Redesigning a nanobody against a Gulosibacter transcription factor

The target was an ArsR/SmtB family transcription factor from Gulosibacter.

Target sequence: MSNSPALPSPARRGSGFAWPGRVGDEAISADAAAALADALAIVADTARIRILSLLASHDPRPMTVTELTEALGCSQATVSHHLKLLVAAEVVTVERAGNWRLYRPDADALGRLIASVSTHD

Starting nanobody, numbered sequentially along the chain: QVQLQESGGGLVQAGGSLRLSCAASGRTFSKYAMGWFRQAPGKEREFVAAIGAILGSTYDADSVKGRFAISRDNAKNTVYLQMNSLKPEDTAVYYCAALKPGGAYPSDDEYQYWGQGTQVTVSS

Predicted complex (target, then binder):
Amino acid sequence: MSNSPALPSPARRGSGFAWPGRVGDEAISADAAAALADALAIVADTARIRILSLLASHDPRPMTVTELTEALGCSQATVSHHLKLLVAAEVVTVERAGNWRLYRPDADALGRLIASVSTHD
Amino acid sequence: QVQLQESGGGLVQAGGSLRLSCAASGRTFSKYAMGWFRQAPGKEREFVAAIGAILGSTYDADSVKGRFAISRDNAKNTVYLQMNSLKPEDTAVYYCAALKPGGAYPSDDEYQYWGQGTQVTVSS
């Protein structure tokens, strides 16, 4: 077995996206910019932010569509649509338990997404 | 509307490595989360690993955690499964699949498009 030890390097954000203009960083590629824009666009919505907040306030207990519907006062179809988008953006995870879908926030993924547009790193 | 084709399978000794590839053709591979499943003869198909479309978050079954790594290259419309430290119990047909938006990663009935499979055989 051979190892190729990587040189230690300064900490970088773990998302795979780098904000342009950082020392040593190249400008974001078109593909990476499109992916970042898609994820940010999904989060930039009043109802979806409210869903993320509700999920975070119940963490570590997951929530169902019914519970979110009751909290938001939206139709079940509307809440399900929002959850589908949030799962696709990888900021919410879903598990199946029998006929129920249980939703949890992915705070690490959301943190990495926000860090991708931060200039502090 | 997405066609998937696996490759890279074969015969390998226990402790060895293989890398599987899944080439996609058709529309917009890049918008789908992708998964690998496997099925040994006489057994139910089982989840192996999945990777998200946007942030590339990965999810591994416990039975392969630490040994297998899923990755994707959207420019090449390809998903990979790097398989290390192979065991005879990893012997199976391996399938690549595209997840319906909003689906649960391990739930095979939530995958919309499937490849035809590639055989991996691990000899003791």

Every structure and binding outcome here came from computational prediction, and none was measured.

The first mutant carried G52L in the nanobody's CDR2 loop, where the glycine had only grazed target E90. Judged against the starting design, the predicted effect on binding was a reduction. The leucine pressed against E90, and binder G56 and S57 lost their backbone hydrogen bonds to that glutamate, suggesting that a side chain here crowded the loop. The starting design remained the parent, the best design so far and the base for the next mutant.

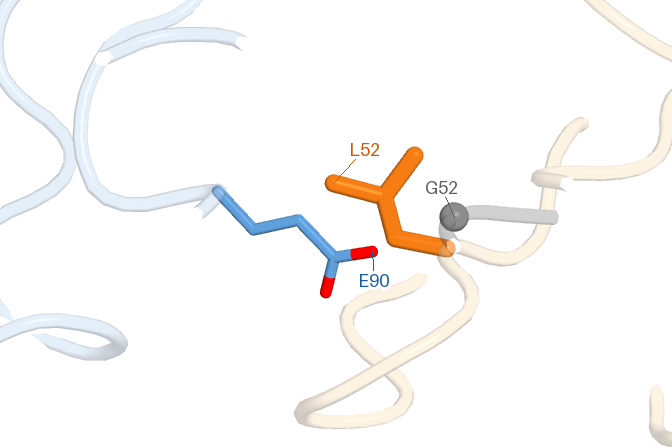
G52L beside target E90, with the old residue in gray, the new side chain in orange and the target in blue. In every panel, a dashed line is a polar contact in that particular model; some don't hold up in repeat predictions, and the text doesn't count them.

Y59F removed the hydroxyl from a CDR2 tyrosine that had no lasting contact with the target. My read on the prediction: probably no real difference in affinity. The phenylalanine made no stable contact either, so the hydroxyl seemed dispensable. The parent was kept.

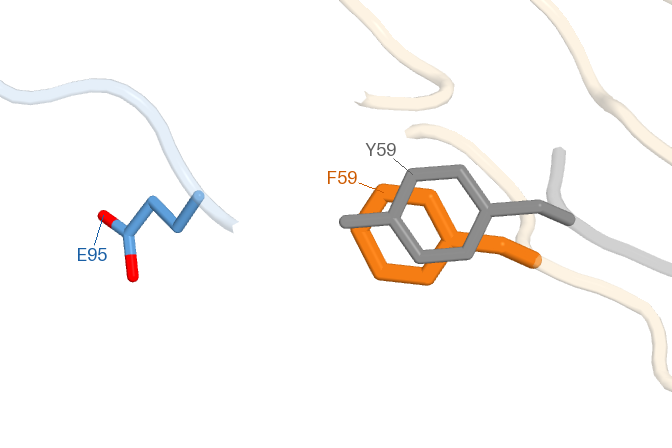
Y59F, shown with target E95.

The next mutant combined P101G and S107K in CDR3. The proline had rested against target K84, and the serine had brushed target R96. With both introduced, the computed verdict was severe impairment. The mutant could not be placed reliably on the target and was dropped. Glycine may have loosened the loop, or lysine may have repelled the arginine, but the two effects could not be separated.

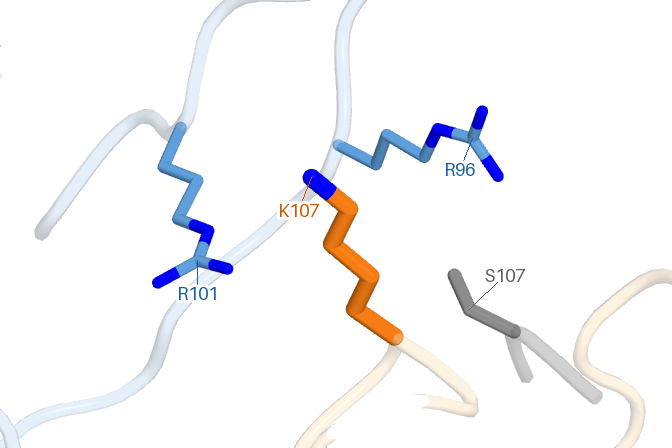
S107K, shown with target R96 and R101.

G52Y and L55A came together in CDR2. The glycine had lain at the edge of target E90, while the leucine leaned on that glutamate and hydrogen-bonded to it through the backbone. After these replacements, the binder was predicted to hold on far more loosely than the parent. No trustworthy binding arrangement emerged. Crowding at 52 would fit the G52L result, though trimming the leucine could also have contributed.

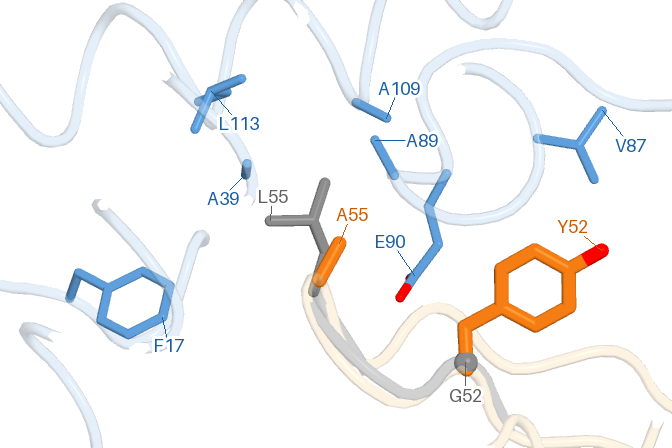
G52Y and L55A laid onto the parent's pose, with target residues including A39, E90 and L113.

S107E put an acid in place of the CDR3 serine that had brushed target R96. Its predicted effect, compared with the parent, was an improvement. The glutamate settled against R96, while elsewhere binder L55 reached target A109 and binder P101 left target K84. A longer, negatively charged side chain plausibly suited the positive arginine. This mutant became the parent.

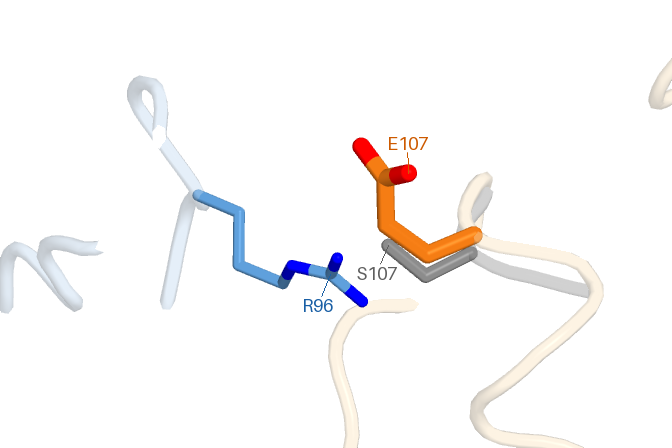
S107E beside target R96.

Next door, P106R replaced a proline with no persistent target contact. The models pointed to a probable gain in affinity. The binder shifted on the target, the arginine just reached target E95, and binder L55 met target L113. Charge attraction may have helped, as might freeing the backbone from the proline ring. P106R was carried forward with S107E.

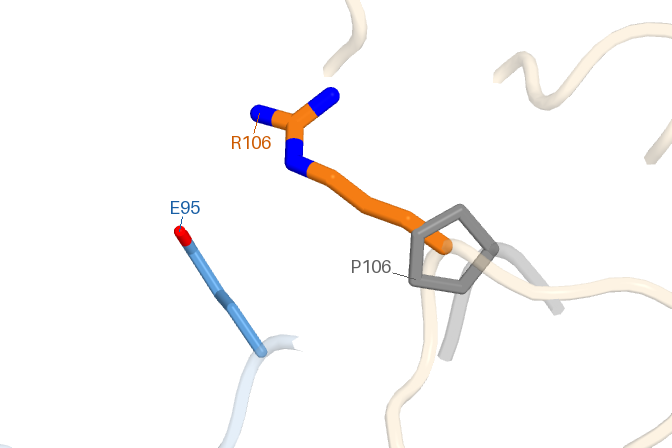
P106R beside target E95.

Q112I changed a glutamine late in CDR3 that had no regular partner on the target. With it introduced, the predicted verdict was essentially no change. The isoleucine also stayed out of the interface, which probably explained its indifference. In this model binder K100 came close to target R101, another positive charge. The replacement was not kept.

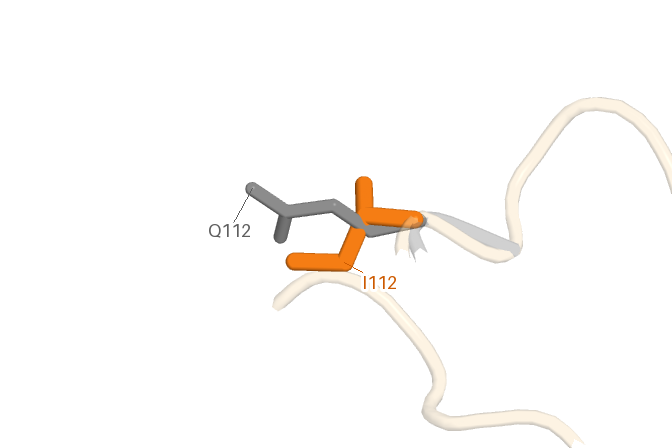
Q112I, with no target residue near enough to draw.

A104S and E110F were paired in CDR3. The alanine had sat against target V94, and the glutamate had formed salt bridges with target R96 and R101. Afterward, the modelled binder held on much more loosely than the parent. The serine stayed on V94 and hydrogen-bonded to its backbone, while the phenylalanine lay against R101 with no charge to offer. The binder also shifted, and its G56 and S57 lost their hydrogen bonds to target E90. Losing the salt bridges seemed the likelier cause, though neither replacement was tried alone.

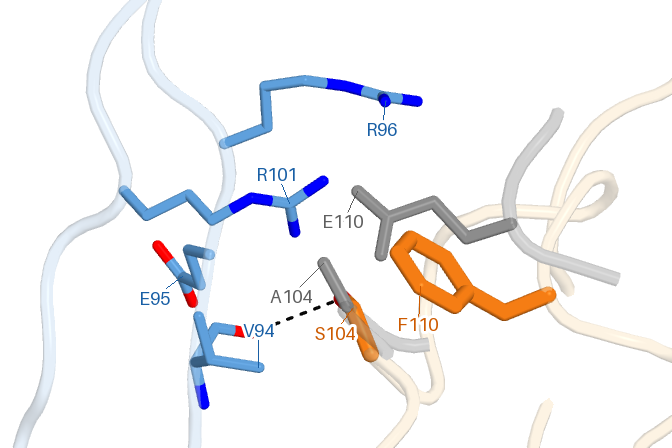
A104S and E110F with target V94, E95, R96 and R101.

L99T and K100D altered the start of CDR3, where neither old residue had consistently touched the target. Their joint effect on predicted binding was an improvement. Neither new residue made a lasting contact, but binder P101 now rested on target A88, binder L55 moved from target A109 and L113 to A39, and binder S57 lost a hydrogen bond to target R112. These changes offered no clear explanation. Swapping lysine for aspartate may have suited the target's arginines, or the loop may have settled differently. Both replacements passed into the new parent.

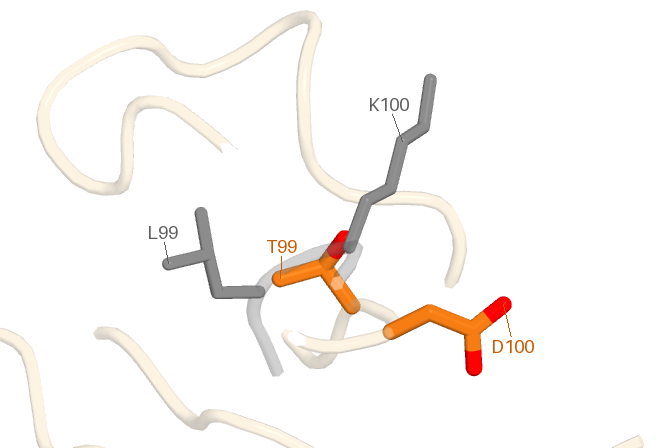
L99T and K100D, with no target residue near enough to draw.

Y105R and D109E followed, also in CDR3. The tyrosine had lightly touched target V87 and A88, and the aspartate had formed a salt bridge with target R96. The computed verdict on this pair was a large impairment. No dependable pose was found, leaving the cause uncertain. Arginine may have been a poor neighbor for those nonpolar residues, or the longer acid may have upset the salt bridge's geometry.

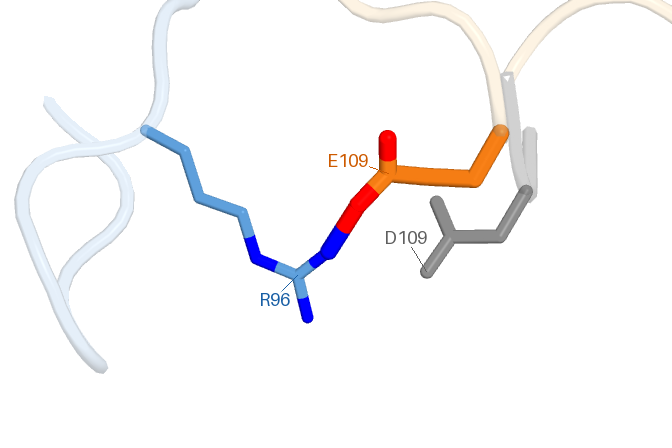
D109E beside target R96.

G52K placed a positive charge where the CDR2 glycine had skimmed target E90. My read on the models: probably a large loss in affinity. The lysine lay against E90 without forming a salt bridge, and binder S57 no longer nestled against that glutamate. Together with G52L, this suggested that space mattered more at 52 than a complementary charge.

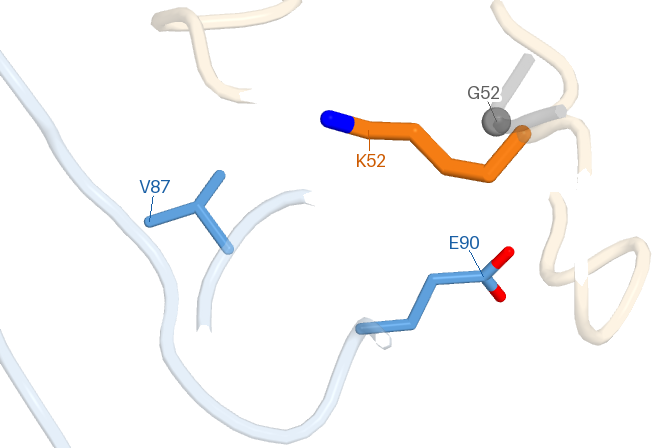
G52K with target V87 and E90.

L55Y enlarged the CDR2 leucine that sat against target A39 and E90 and made a backbone hydrogen bond to the latter. After this replacement, the binder was expected to grip far more weakly than the parent. The tyrosine kept the E90 contacts but touched target L7 instead of A39. Its broad ring and polar hydroxyl may have fitted poorly where the leucine had been.

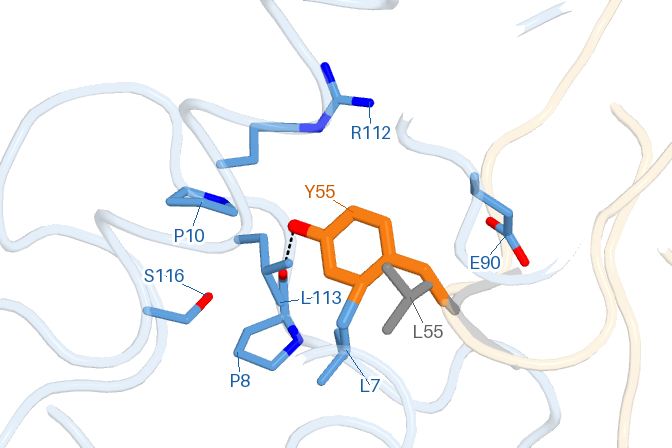
L55Y with target residues including L7, E90, R112 and L113.

P101Q replaced the CDR3 proline resting on target A88. Against the parent, the predicted effect was reduced binding. The glutamine only grazed target K84. Binder Y105 gained contact with target V87, but binder R106 lost the salt bridge it had by then formed with target E95, and binder L55 left target A39. The rigid proline had probably helped hold the loop in a useful shape.

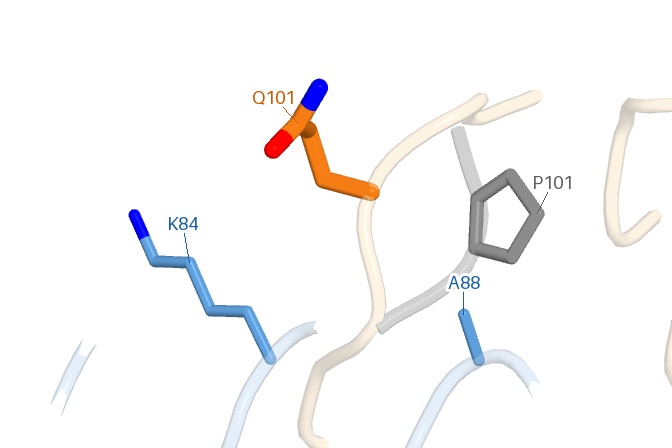
P101Q with target K84 and A88.

L55P returned to the leucine that touched target A39 and bonded through its backbone to target E90. I read this prediction as a probable steep fall in affinity. The mutant had no convincing placement on the target. Proline lacks a backbone NH to donate and restricts the chain's shape, so it may have disrupted the loop around E90 as well as removing the leucine's nonpolar contacts.

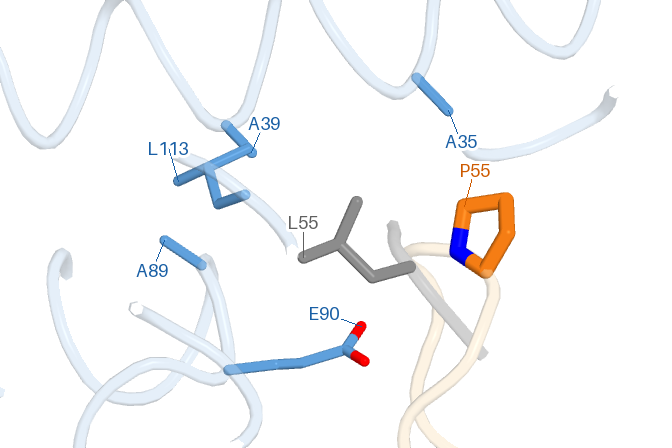
L55P laid onto the parent's pose, with target residues including A39, E90 and L113.

I54Y changed the neighboring isoleucine, which lay against target A35 and A39 and also made a backbone hydrogen bond to target E90. With tyrosine introduced, the modelled verdict was no real change. The backbone bond survived, and the ring spread across target D38, A39, I42, A88 and A89. There was apparently room for it, but touching more surface brought no predicted benefit, and the parent kept its isoleucine.

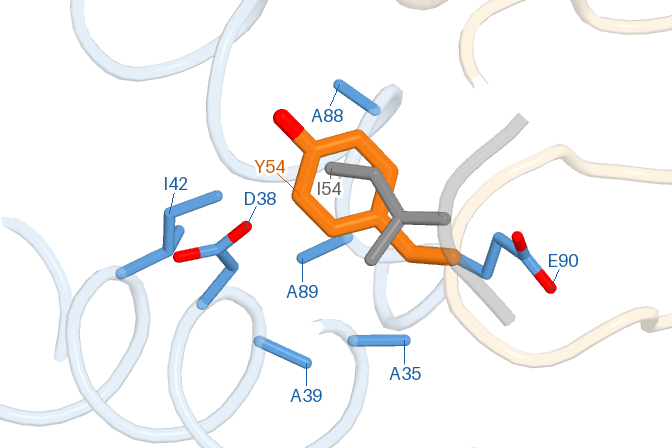
I54Y with target residues including D38, A39, I42, A88 and A89.

E107S restored the original serine, removing a glutamate that now lay against target R96 and formed a salt bridge with it. After the reversal, the binder was predicted to hold on about as tightly as the parent. The serine scarcely reached R96, while binder R106 fitted more closely against target E95. The glutamate's earlier benefit thus seemed to depend on context, perhaps having become redundant after the later CDR3 replacements. The parent retained E107.

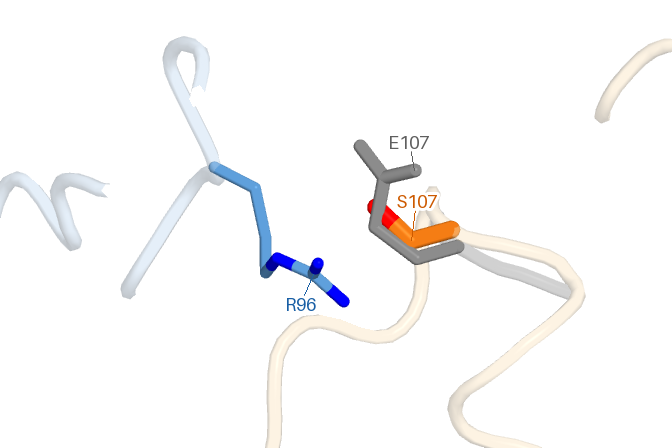
E107S beside target R96.

I54H and L55R made both CDR2 side chains more polar. The isoleucine had touched target A35 and A39, and the leucine target A39 and E90. Their predicted effect, judged against the parent, was a large reduction in binding. Both kept their backbone bonds to E90, but the contacts with A35 and A39 vanished. The arginine reached target L113 and hydrogen-bonded to the backbone of target A109, yet also approached the positive target R112. Lost nonpolar contact and charge repulsion were both plausible causes.

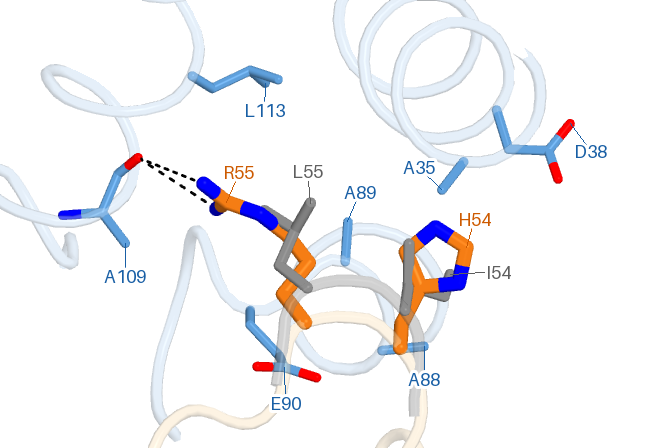
I54H and L55R with target residues including A35, E90, A109 and L113.

The best design overall carried L99T, K100D, P106R and S107E, all in CDR3. It was predicted to bind far better than the starting nanobody, with moderate confidence in its modelled interface.

Final sequence: QVQLQESGGGLVQAGGSLRLSCAASGRTFSKYAMGWFRQAPGKEREFVAAIGAILGSTYDADSVKGRFAISRDNAKNTVYLQMNSLKPEDTAVYYCAATDPGGAYREDDEYQYWGQGTQVTVSS

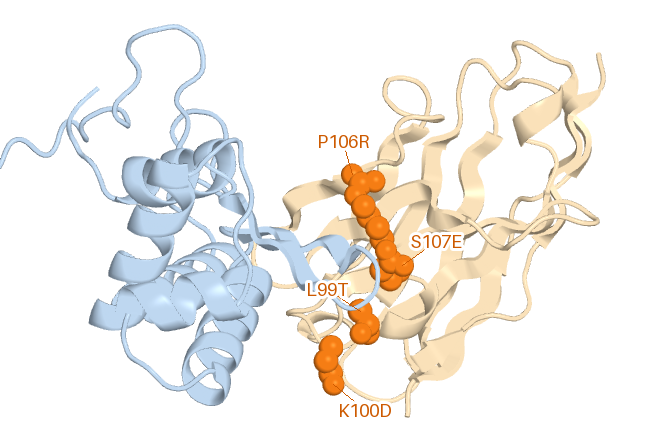
The final complex, with the target in pale blue, the binder in pale orange and the side chains that differ from the start as orange spheres.

The predictions favored a binder whose CDR2 wrapped target E90 in backbone hydrogen bonds from positions 53 through 57. That loop did best with glycine at 52, leucine at 55, and isoleucine or tyrosine at 54 to cover the helix around target A39. Bulk at 52, tyrosine or proline at 55, and the histidine and arginine pair at 54 and 55 were changes to avoid.

In CDR3, the predictions favored acids facing target R96 and R101, namely binder D109 and E110, although these were only ever replaced alongside other residues. Glutamate at 107 helped at first and was later dispensable. The models also preferred arginine at 106 near target E95, proline at 101, and threonine with aspartate at 99 and 100, while binder A104 supplied a small nonpolar contact with target V94. Mutants that removed the acid at 110 or put a positive charge at 105 or 107 all fared badly, each with a second replacement that may have shared the blame.